# Reshaping a minibinder for a bacterial pleckstrin homology domain

The target, a pleckstrin homology domain-containing protein from Sphingomonas deserti: MQQAFPGAMLVTDPAFRAFAAIAGVLFPPQIGRMRILDVDELSPTEAAERTPHLVDGERVYAGFASATGLILFTELRILLVQREHLLQEKIETASYPWRQLRHFAITDASEGSRSVLRIWLADEQQPLHLRANPGTDLAALQRLLAARLA

The starting binder, 69 residues long: MSNKEEFQKYLDDISRVINELKKTGDEKKAGKALKIIVKRILKMFKERGIEDDEEYKEIFEERAREVLQ

Folding the sequences together gives this model.
């Protein structure tokens, strides 16, 4: 269905305003945050196909998808593709050269919890969080990160 | 009941309040009811360690689209 100017109509709608207000409280804008969180691993081919702005021939070592974003680890950089706004389709692609990897930490899986890998990039205040969904293994990524810090 | 099922029940309550708002236009009544529900969700998020979980944001956004249709 085709819609002209749906944003203008939604601004005057009390129901839209109510949802927007709730979203602002439950999911406040996160300035300086690096999230992602619950991830499934993608094949390098699938990751490359879904990612804008790769340089021609840029080799993808690993890729991961969450419900709202992608993270790629390539021969050149760490690439984040994320949505930032509730009810809007604005997507940001952020690029971090490998020299901006500062450190990482892994919390191993235990009974009732999943493995979480946290990665600090550049001067970002919050780390990137990768929490492995069932069937996803972060061991190879951990080894890649360790090699790149060396 | 899983955390996602519990969240969906809160979203059912939110949807009911907003659908009533659509019918009556009574923003003050809706605001009072919604504040209570939102406080309960925030408490749940904090107690369960699911603050800022992207999947919960997506679940919320999907429900909002359904109700705003």
């Amino acid at each position: 269905m085709q819609q002209a100017f749906p944003g203008a109509m939604l601004v005057t709608d009390p129901a839209f305003r109510a949802f927007a207000a709730i979203a602002g409280v439950l999911f406040p804008p996160q300035i300086g945050r690096m999230r992602i969180l619950d991830v499934d691993e993608l094949s390098p081919t699938e990751a490359a196909e879904r990612t804008p702005h790769l340089v021609d021939g840029e080799r993808v070592y690993a890729g991961f998808a969450s419900a709202t974003g992608l993270i790629l680890f390539t021969e050149l950089r760490i690439l984040l593709v994320q949505r930032e706004h509730l009810l809007q389709e604005k997507i940001e692609t952020a690029s971090y050269p490998w020299r901006q990897l500062r450190h990482f930490a892994i919390t191993d899986a235990s009974e009732g919890s999943r493995s979480v890998l946290r990665i600090w990039l550049a001067d970002e205040q919050q780390p990137l969080h990768l929490r492995a969904n069932p069937g996803t293994d972060l061991a190879a990524l951990q080894r890649l990160l360790a090699a790149r810090l060396a | 009941m899983s955390n996602k099922e519990e969240f969906q029940k809160y979203l059912d309550d939110i949807s009911r309040v907003i659908n009533e708002l659509k019918k009556t236009g009574d923003e003050k009544k809706a605001g009072k009811a919604l504040k209570i529900i939102v406080k309960r969700i925030l408490k749940m998020f904090k107690e369960r360690g699911i603050e800022d979980d992207e999947e919960y944001k997506e679940i919320f956004e999907e429900r909002a689209r359904e109700v705003l249709q």

The site centers on a largely hydrophobic stretch of the target from Pro14 to Phe27, bordered by polar residues such as Gln30, Asp38 and Arg131. The binder meets it with three helices and the loop between helices 2 and 3. All structures here are modeled, and every verdict on binding is a prediction drawn from them, not a measurement.

## Round 1: E27Y

What happens when an acid in helix 2 becomes aromatic? The design ranks about the same, and the change is not kept. Binder Glu27 touches target Pro14 and forms a salt bridge with Arg17. Tyrosine keeps only the proline contact, suggesting that the bridge is dispensable here.

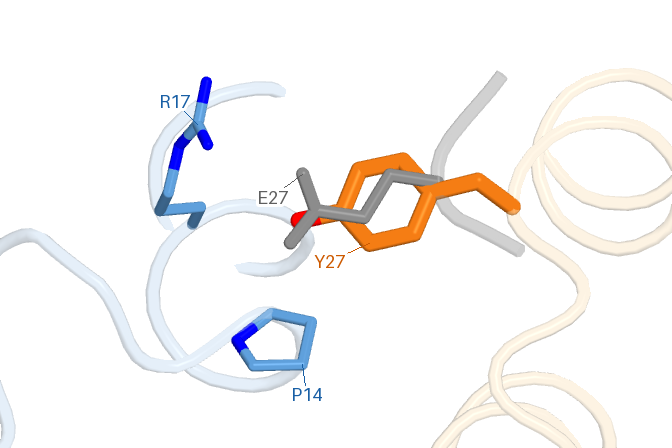
E27Y beside target Pro14 and Arg17, with the old side chain gray, the new one orange and target residues blue. Throughout, dashed lines are the polar contacts of just the one model drawn; the text counts only contacts that most of the models share.

## Round 2: E54K + K57G

What if helix 3 gains a lysine and loses another? The variant ranks far better and becomes the best design so far.

Binder Glu54 only grazes target Arg35, whereas Lys54, in a shifted pose, lies against target Asp40, Leu42, Ala65 and Ser66. Binder Lys57 rests on target Phe27, which glycine merely brushes. The binder's loop gains backbone hydrogen bonds, from Gly49 to target Arg114 and from Glu51 to target Asp38. A positive charge plausibly suits this acidic patch, and glycine may make room, but neither change is tested alone.

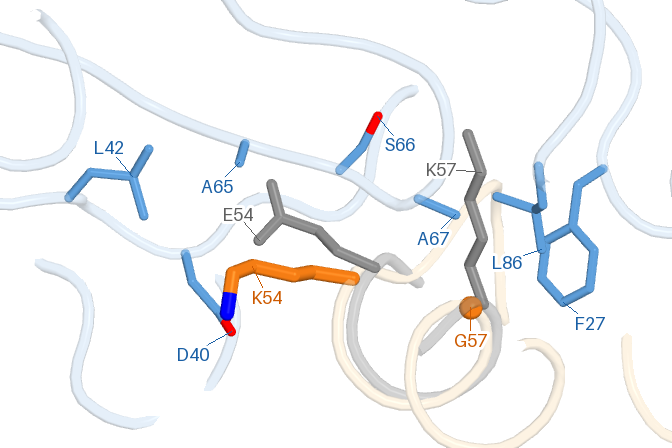
E54K + K57G near target Phe27, Asp40, Leu42 and Ser66, with the old binder laid onto the new pose.

## Round 3: A64Q

How does glutamine fare midway along helix 3? It ranks worse and is dropped. Binder Ala64 nestles against target Phe19 and Leu87, while glutamine keeps only Phe19. The pose moves, and binder Gly49 loses its hydrogen bonds to target Arg114 and Arg131. A longer, polar side chain probably fits this hydrophobic spot poorly.

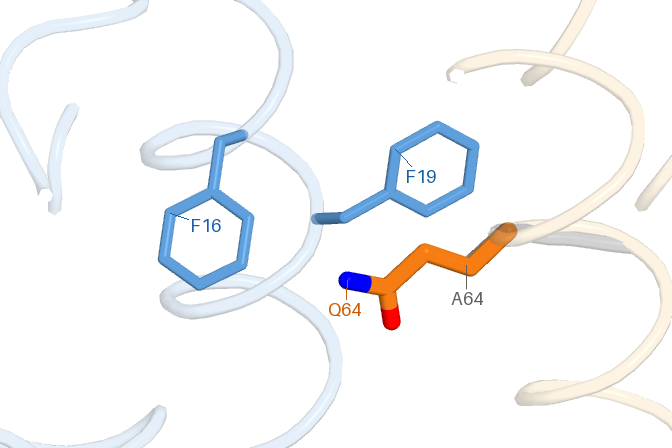
A64Q near target Phe16 and Phe19, with the old binder laid onto the new pose.

## Round 4: D52Y + K54M

What comes of replacing two charges with larger or greasier groups? The pair ranks worse and is set aside. Binder Asp52 hydrogen-bonds to target Ser66, Thr68 and the Ala67 backbone, while tyrosine only skims Arg35. Binder Met54 also lands by Arg35, away from the Asp40 patch. Either departure could explain the decline.

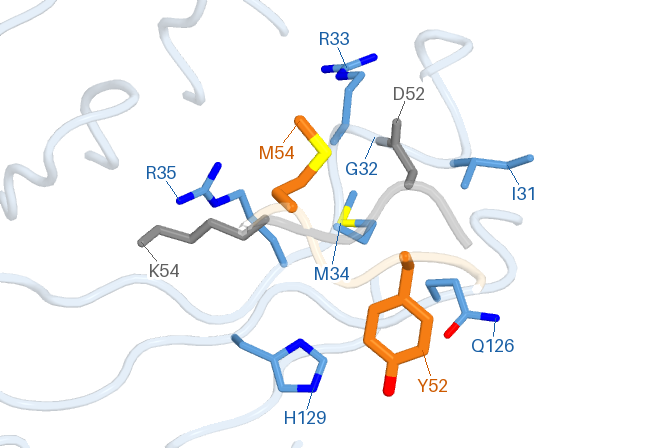
D52Y + K54M near target Arg33, Met34 and Arg35, with the old binder laid onto the new pose.

## Round 5: E61K + L68E

And with new charges further along helix 3? This design ranks far worse and is discarded. Binder Glu61 forms a salt bridge with target Arg83, but lysine finds no steady partner. Binder Leu68 covers target Phe5, Ala15, Phe16 and Phe19, of which glutamate retains just Phe16. Both a lost charge pair and an acid among aromatic rings are likely costs.

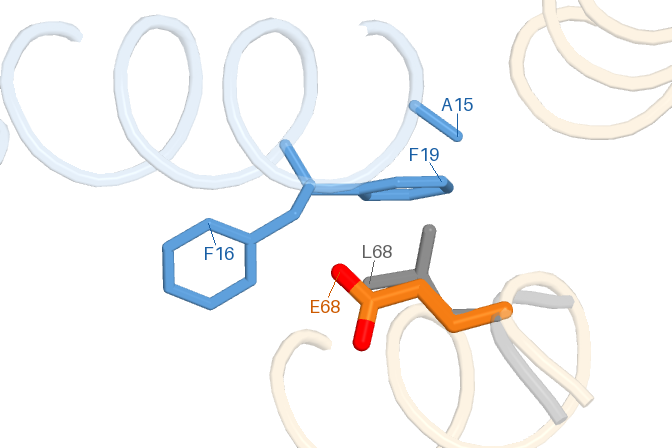
L68E near target Ala15, Phe16 and Phe19, with the old binder laid onto the new pose.

## Round 6: K54H + Y56T

What do histidine and threonine do early in helix 3? They rank far worse and are not kept. No reliable binding arrangement emerges, so only the old contacts can be read: binder Lys54 against target Asp40, and binder Tyr56 against target Phe27. Losing charge at the first or aromatic surface at the second may be responsible.

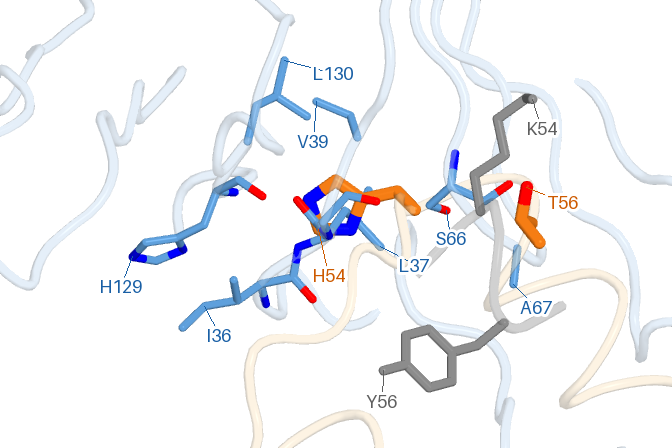
K54H + Y56T near target Leu37, Asp38 and Ser66, with the variant laid onto the earlier design's pose.

## Round 7: E51M + E55K

How does the binder respond to giving up two glutamates? It ranks far worse, its placement becomes uncertain, and both changes are dropped. Binder Glu51 touches target Ile36 and bonds through its backbone to Asp38. Binder Glu55 sits near target Asp40, so lysine might seem a natural partner. The old contacts do not explain the result.

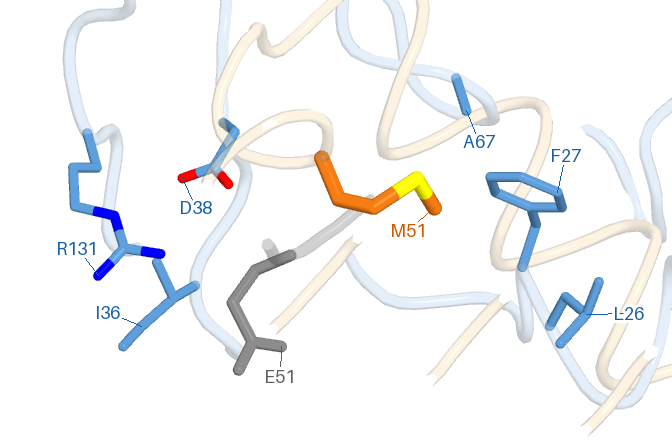
E51M near target Ile36, Asp38 and Arg131, with the variant laid onto the earlier design's pose.

## Round 8: D52K + K54E

What if positions 52 and 54 trade charges? The swap ranks worse and goes no further. Binder Lys52 abandons the hydrogen bonds around target Ser66 and Thr68, scarcely reaching Arg33. Binder Glu54 leaves target Asp40 for Leu37, and loop backbone bonds disappear. Net charge is unchanged, so placement and side-chain shape seem to matter.

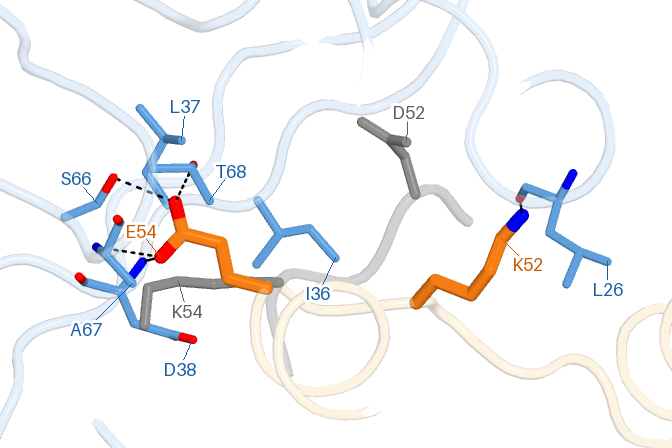
D52K + K54E near target Leu37, Asp38, Ser66 and Thr68, with the old binder laid onto the new pose.

## Round 9: E27Y + E55R

How does Tyr27 fare alongside an arginine in helix 3? The combination ranks far worse, lacks a dependable pose and is dropped. E27Y made little difference in the starting design, which casts suspicion on replacing binder Glu55 near target Asp40. The background now differs, however, so this remains an inference.

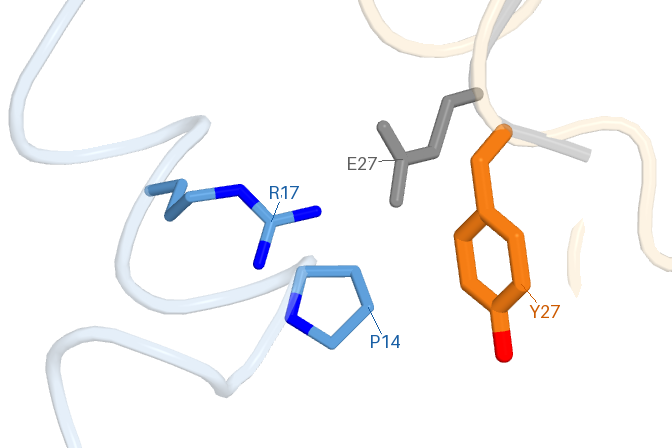
E27Y near target Pro14 and Arg17, with the variant laid onto the earlier design's pose.

## Round 10: E55A + A64F

What about removing an acid and adding a ring in helix 3? Again the design ranks far worse, cannot be placed confidently and is discarded. Phenylalanine may crowd the space binder Ala64 occupies against target Phe19 and Leu87. Yet this variant also replaces binder Glu55, so the cause is unresolved.

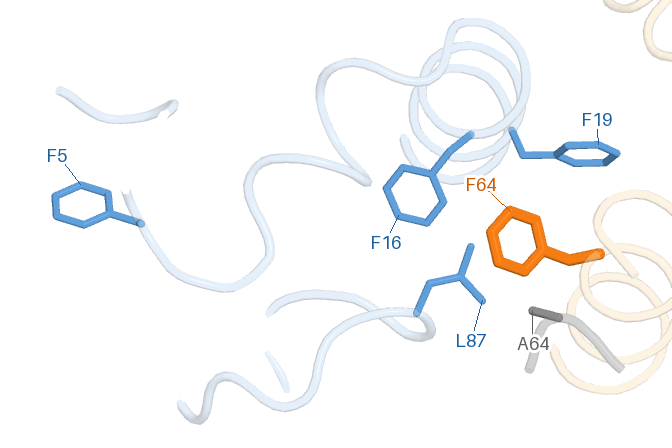
A64F near target Phe5, Phe16, Phe19 and Leu87.

## Round 11: D53E

What does one extra methylene do in the loop? The change ranks far worse and is not kept. Binder Asp53 hydrogen-bonds to target Asn133 and touches Asp38 despite their like charges. Glutamate instead bonds to target Gln30 and Arg33, while binder Gly49 loses its arginine partners. The new salt bridge apparently cannot offset the disturbed loop.

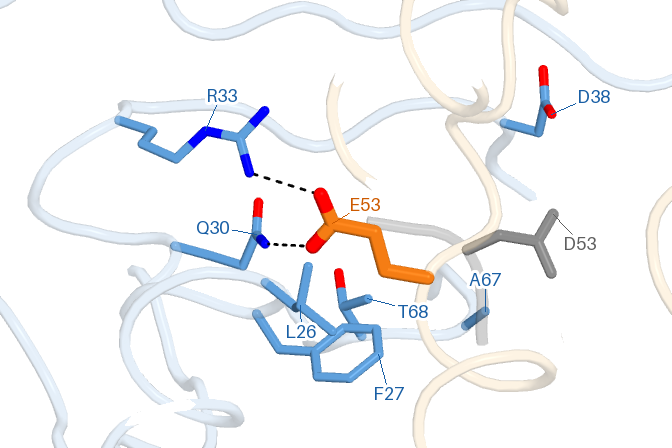
D53E near target Gln30, Arg33 and Asp38.

## Round 12: G49T + D52N

What follows from threonine and asparagine in the loop? The pair ranks better and becomes the best design so far.

Binder Thr49 keeps the backbone bond to target Arg114 but loses the one to Arg131. Binder Asn52 retains hydrogen bonds to target Ser66, Ala67 and Thr68, and adds bonds to Gln30 and the Ile36 backbone. An amide can donate as well as accept hydrogen bonds, which may suit this niche, though the two changes cannot be credited separately.

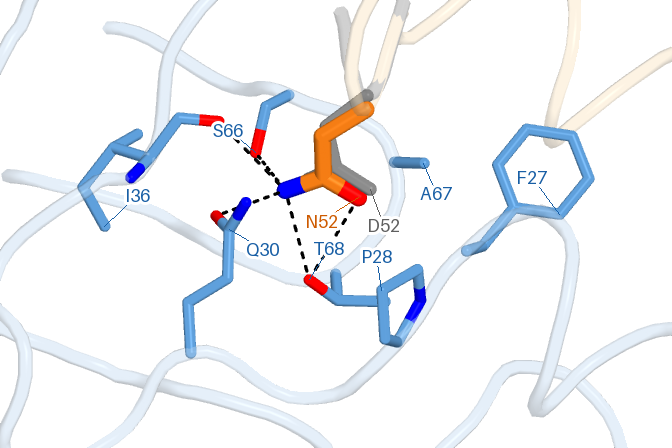
D52N near target Gln30, Ile36, Ser66, Ala67 and Thr68.

## Round 13: K22Y + F45K

What if helix 1 gains a ring and helix 2 loses one? The result ranks far worse, with no trustworthy pose, and is dropped. Binder Lys22 touches target Ala15, and binder Phe45 lies on target Leu26 and Phe27. Putting a charge on that hydrophobic surface is a plausible cause, although tyrosine may contribute.

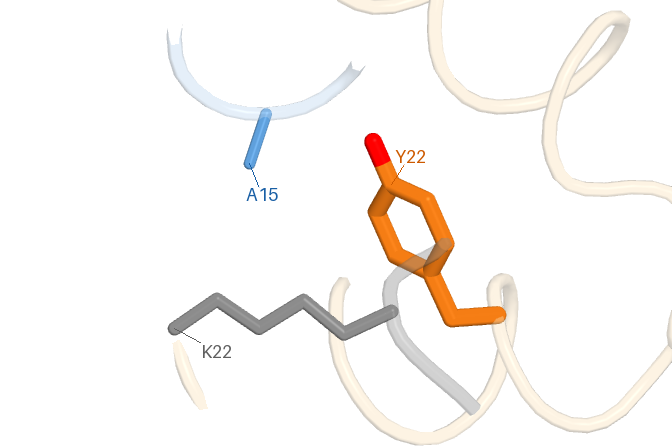
K22Y beside target Ala15, with the variant laid onto the earlier design's pose.

## Round 14: I18L + N52P

How do leucine in helix 1 and proline in the loop fare? Together they rank far worse and are set aside. Binder Leu18 keeps target Ala18 and Phe19 but loses Ala15. Binder Pro52 moves to target Phe27 and Arg35. With neither a side-chain amide nor a backbone NH, proline cannot reproduce asparagine's network, probably the greater loss.

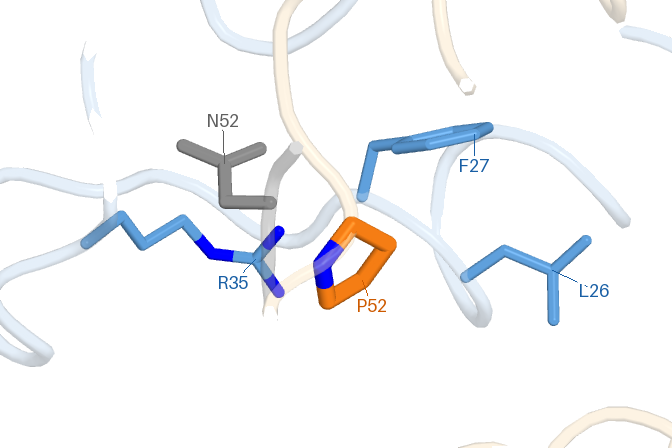
N52P near target Leu26, Phe27 and Arg35, with the old binder laid onto the new pose.

## Round 15: D53K + G57M

What happens with lysine in the loop and methionine in helix 3? This variant ranks far worse and is discarded. Binder Lys53 loses the bond to target Asn133 without pairing with Asp38. Binder Met57 sits more fully on target Phe27, Ala67 and Leu86 than glycine does, but loop backbone bonds to target Arg114 and Asp38 vanish. Either change may displace the loop.

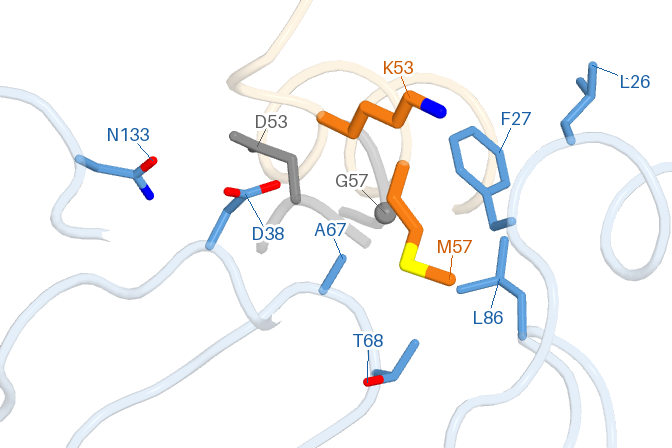
D53K + G57M near target Phe27, Asp38, Ala67, Leu86 and Asn133.

## Round 16: N19D

What does an acid do at position 19 in helix 1? It ranks better and is carried forward. Neither asparagine nor aspartate touches the target steadily, so the contacts offer no explanation.

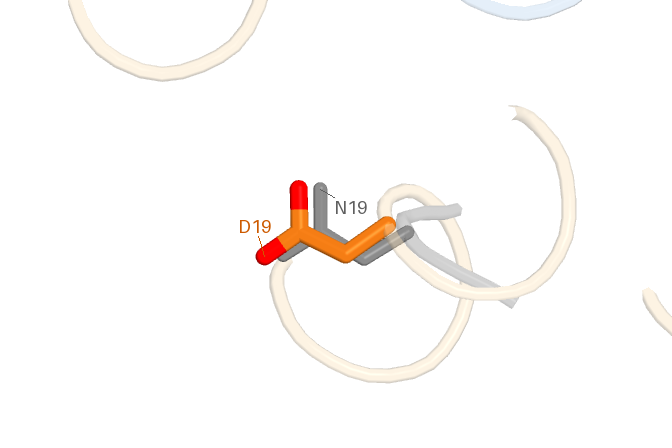
N19D, with no target residue close enough to be drawn.

## The resulting design

The best design overall carries N19D + G49T + D52N + E54K + K57G. It ranks far better than the start and has a confidently predicted interface, including a salt bridge from binder Lys54 to target Asp40.

Its sequence: MSNKEEFQKYLDDISRVIDELKKTGDEKKAGKALKIIVKRILKMFKERTIENDKEYGEIFEERAREVLQ

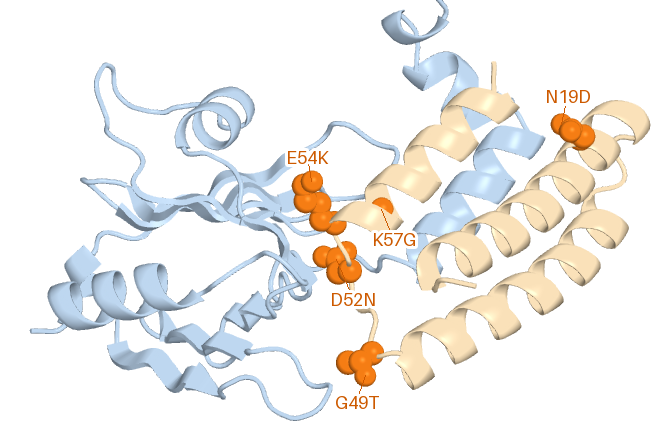
The final complex, with the target pale blue, the binder pale orange and side chains that differ from the start as orange spheres.

## What this target wants

The predictions favor hydrophobic cover over target Phe19, Ile22, Leu26 and Phe27, supplied by binder Ile14, Ile18, Leu34, Val38, Ile41, Leu42, Phe45, Tyr56, Phe60, Val67 and Leu68. Many of these are never varied, so their role is inferred from contacts. Small residues appear to suit binder positions 57 and 64.

At the polar edge, the models favor binder Asn52 among target Gln30, Ser66 and Thr68, a short Asp53 by target Asn133, Lys54 by target Asp40 and Glu61 by target Arg83. The backbone of binder residues 49 and 51 holds target Arg114 and Asp38. Binder Asp19 is also favored, for unclear reasons.

The predictions discourage charges on the hydrophobic face, long side chains or proline at binder position 52, and lengthening Asp53. They also warn against assuming that like charges need fixing: every variant replacing binder Asp53 or Glu55 ranks far worse, although Glu55 is never changed alone.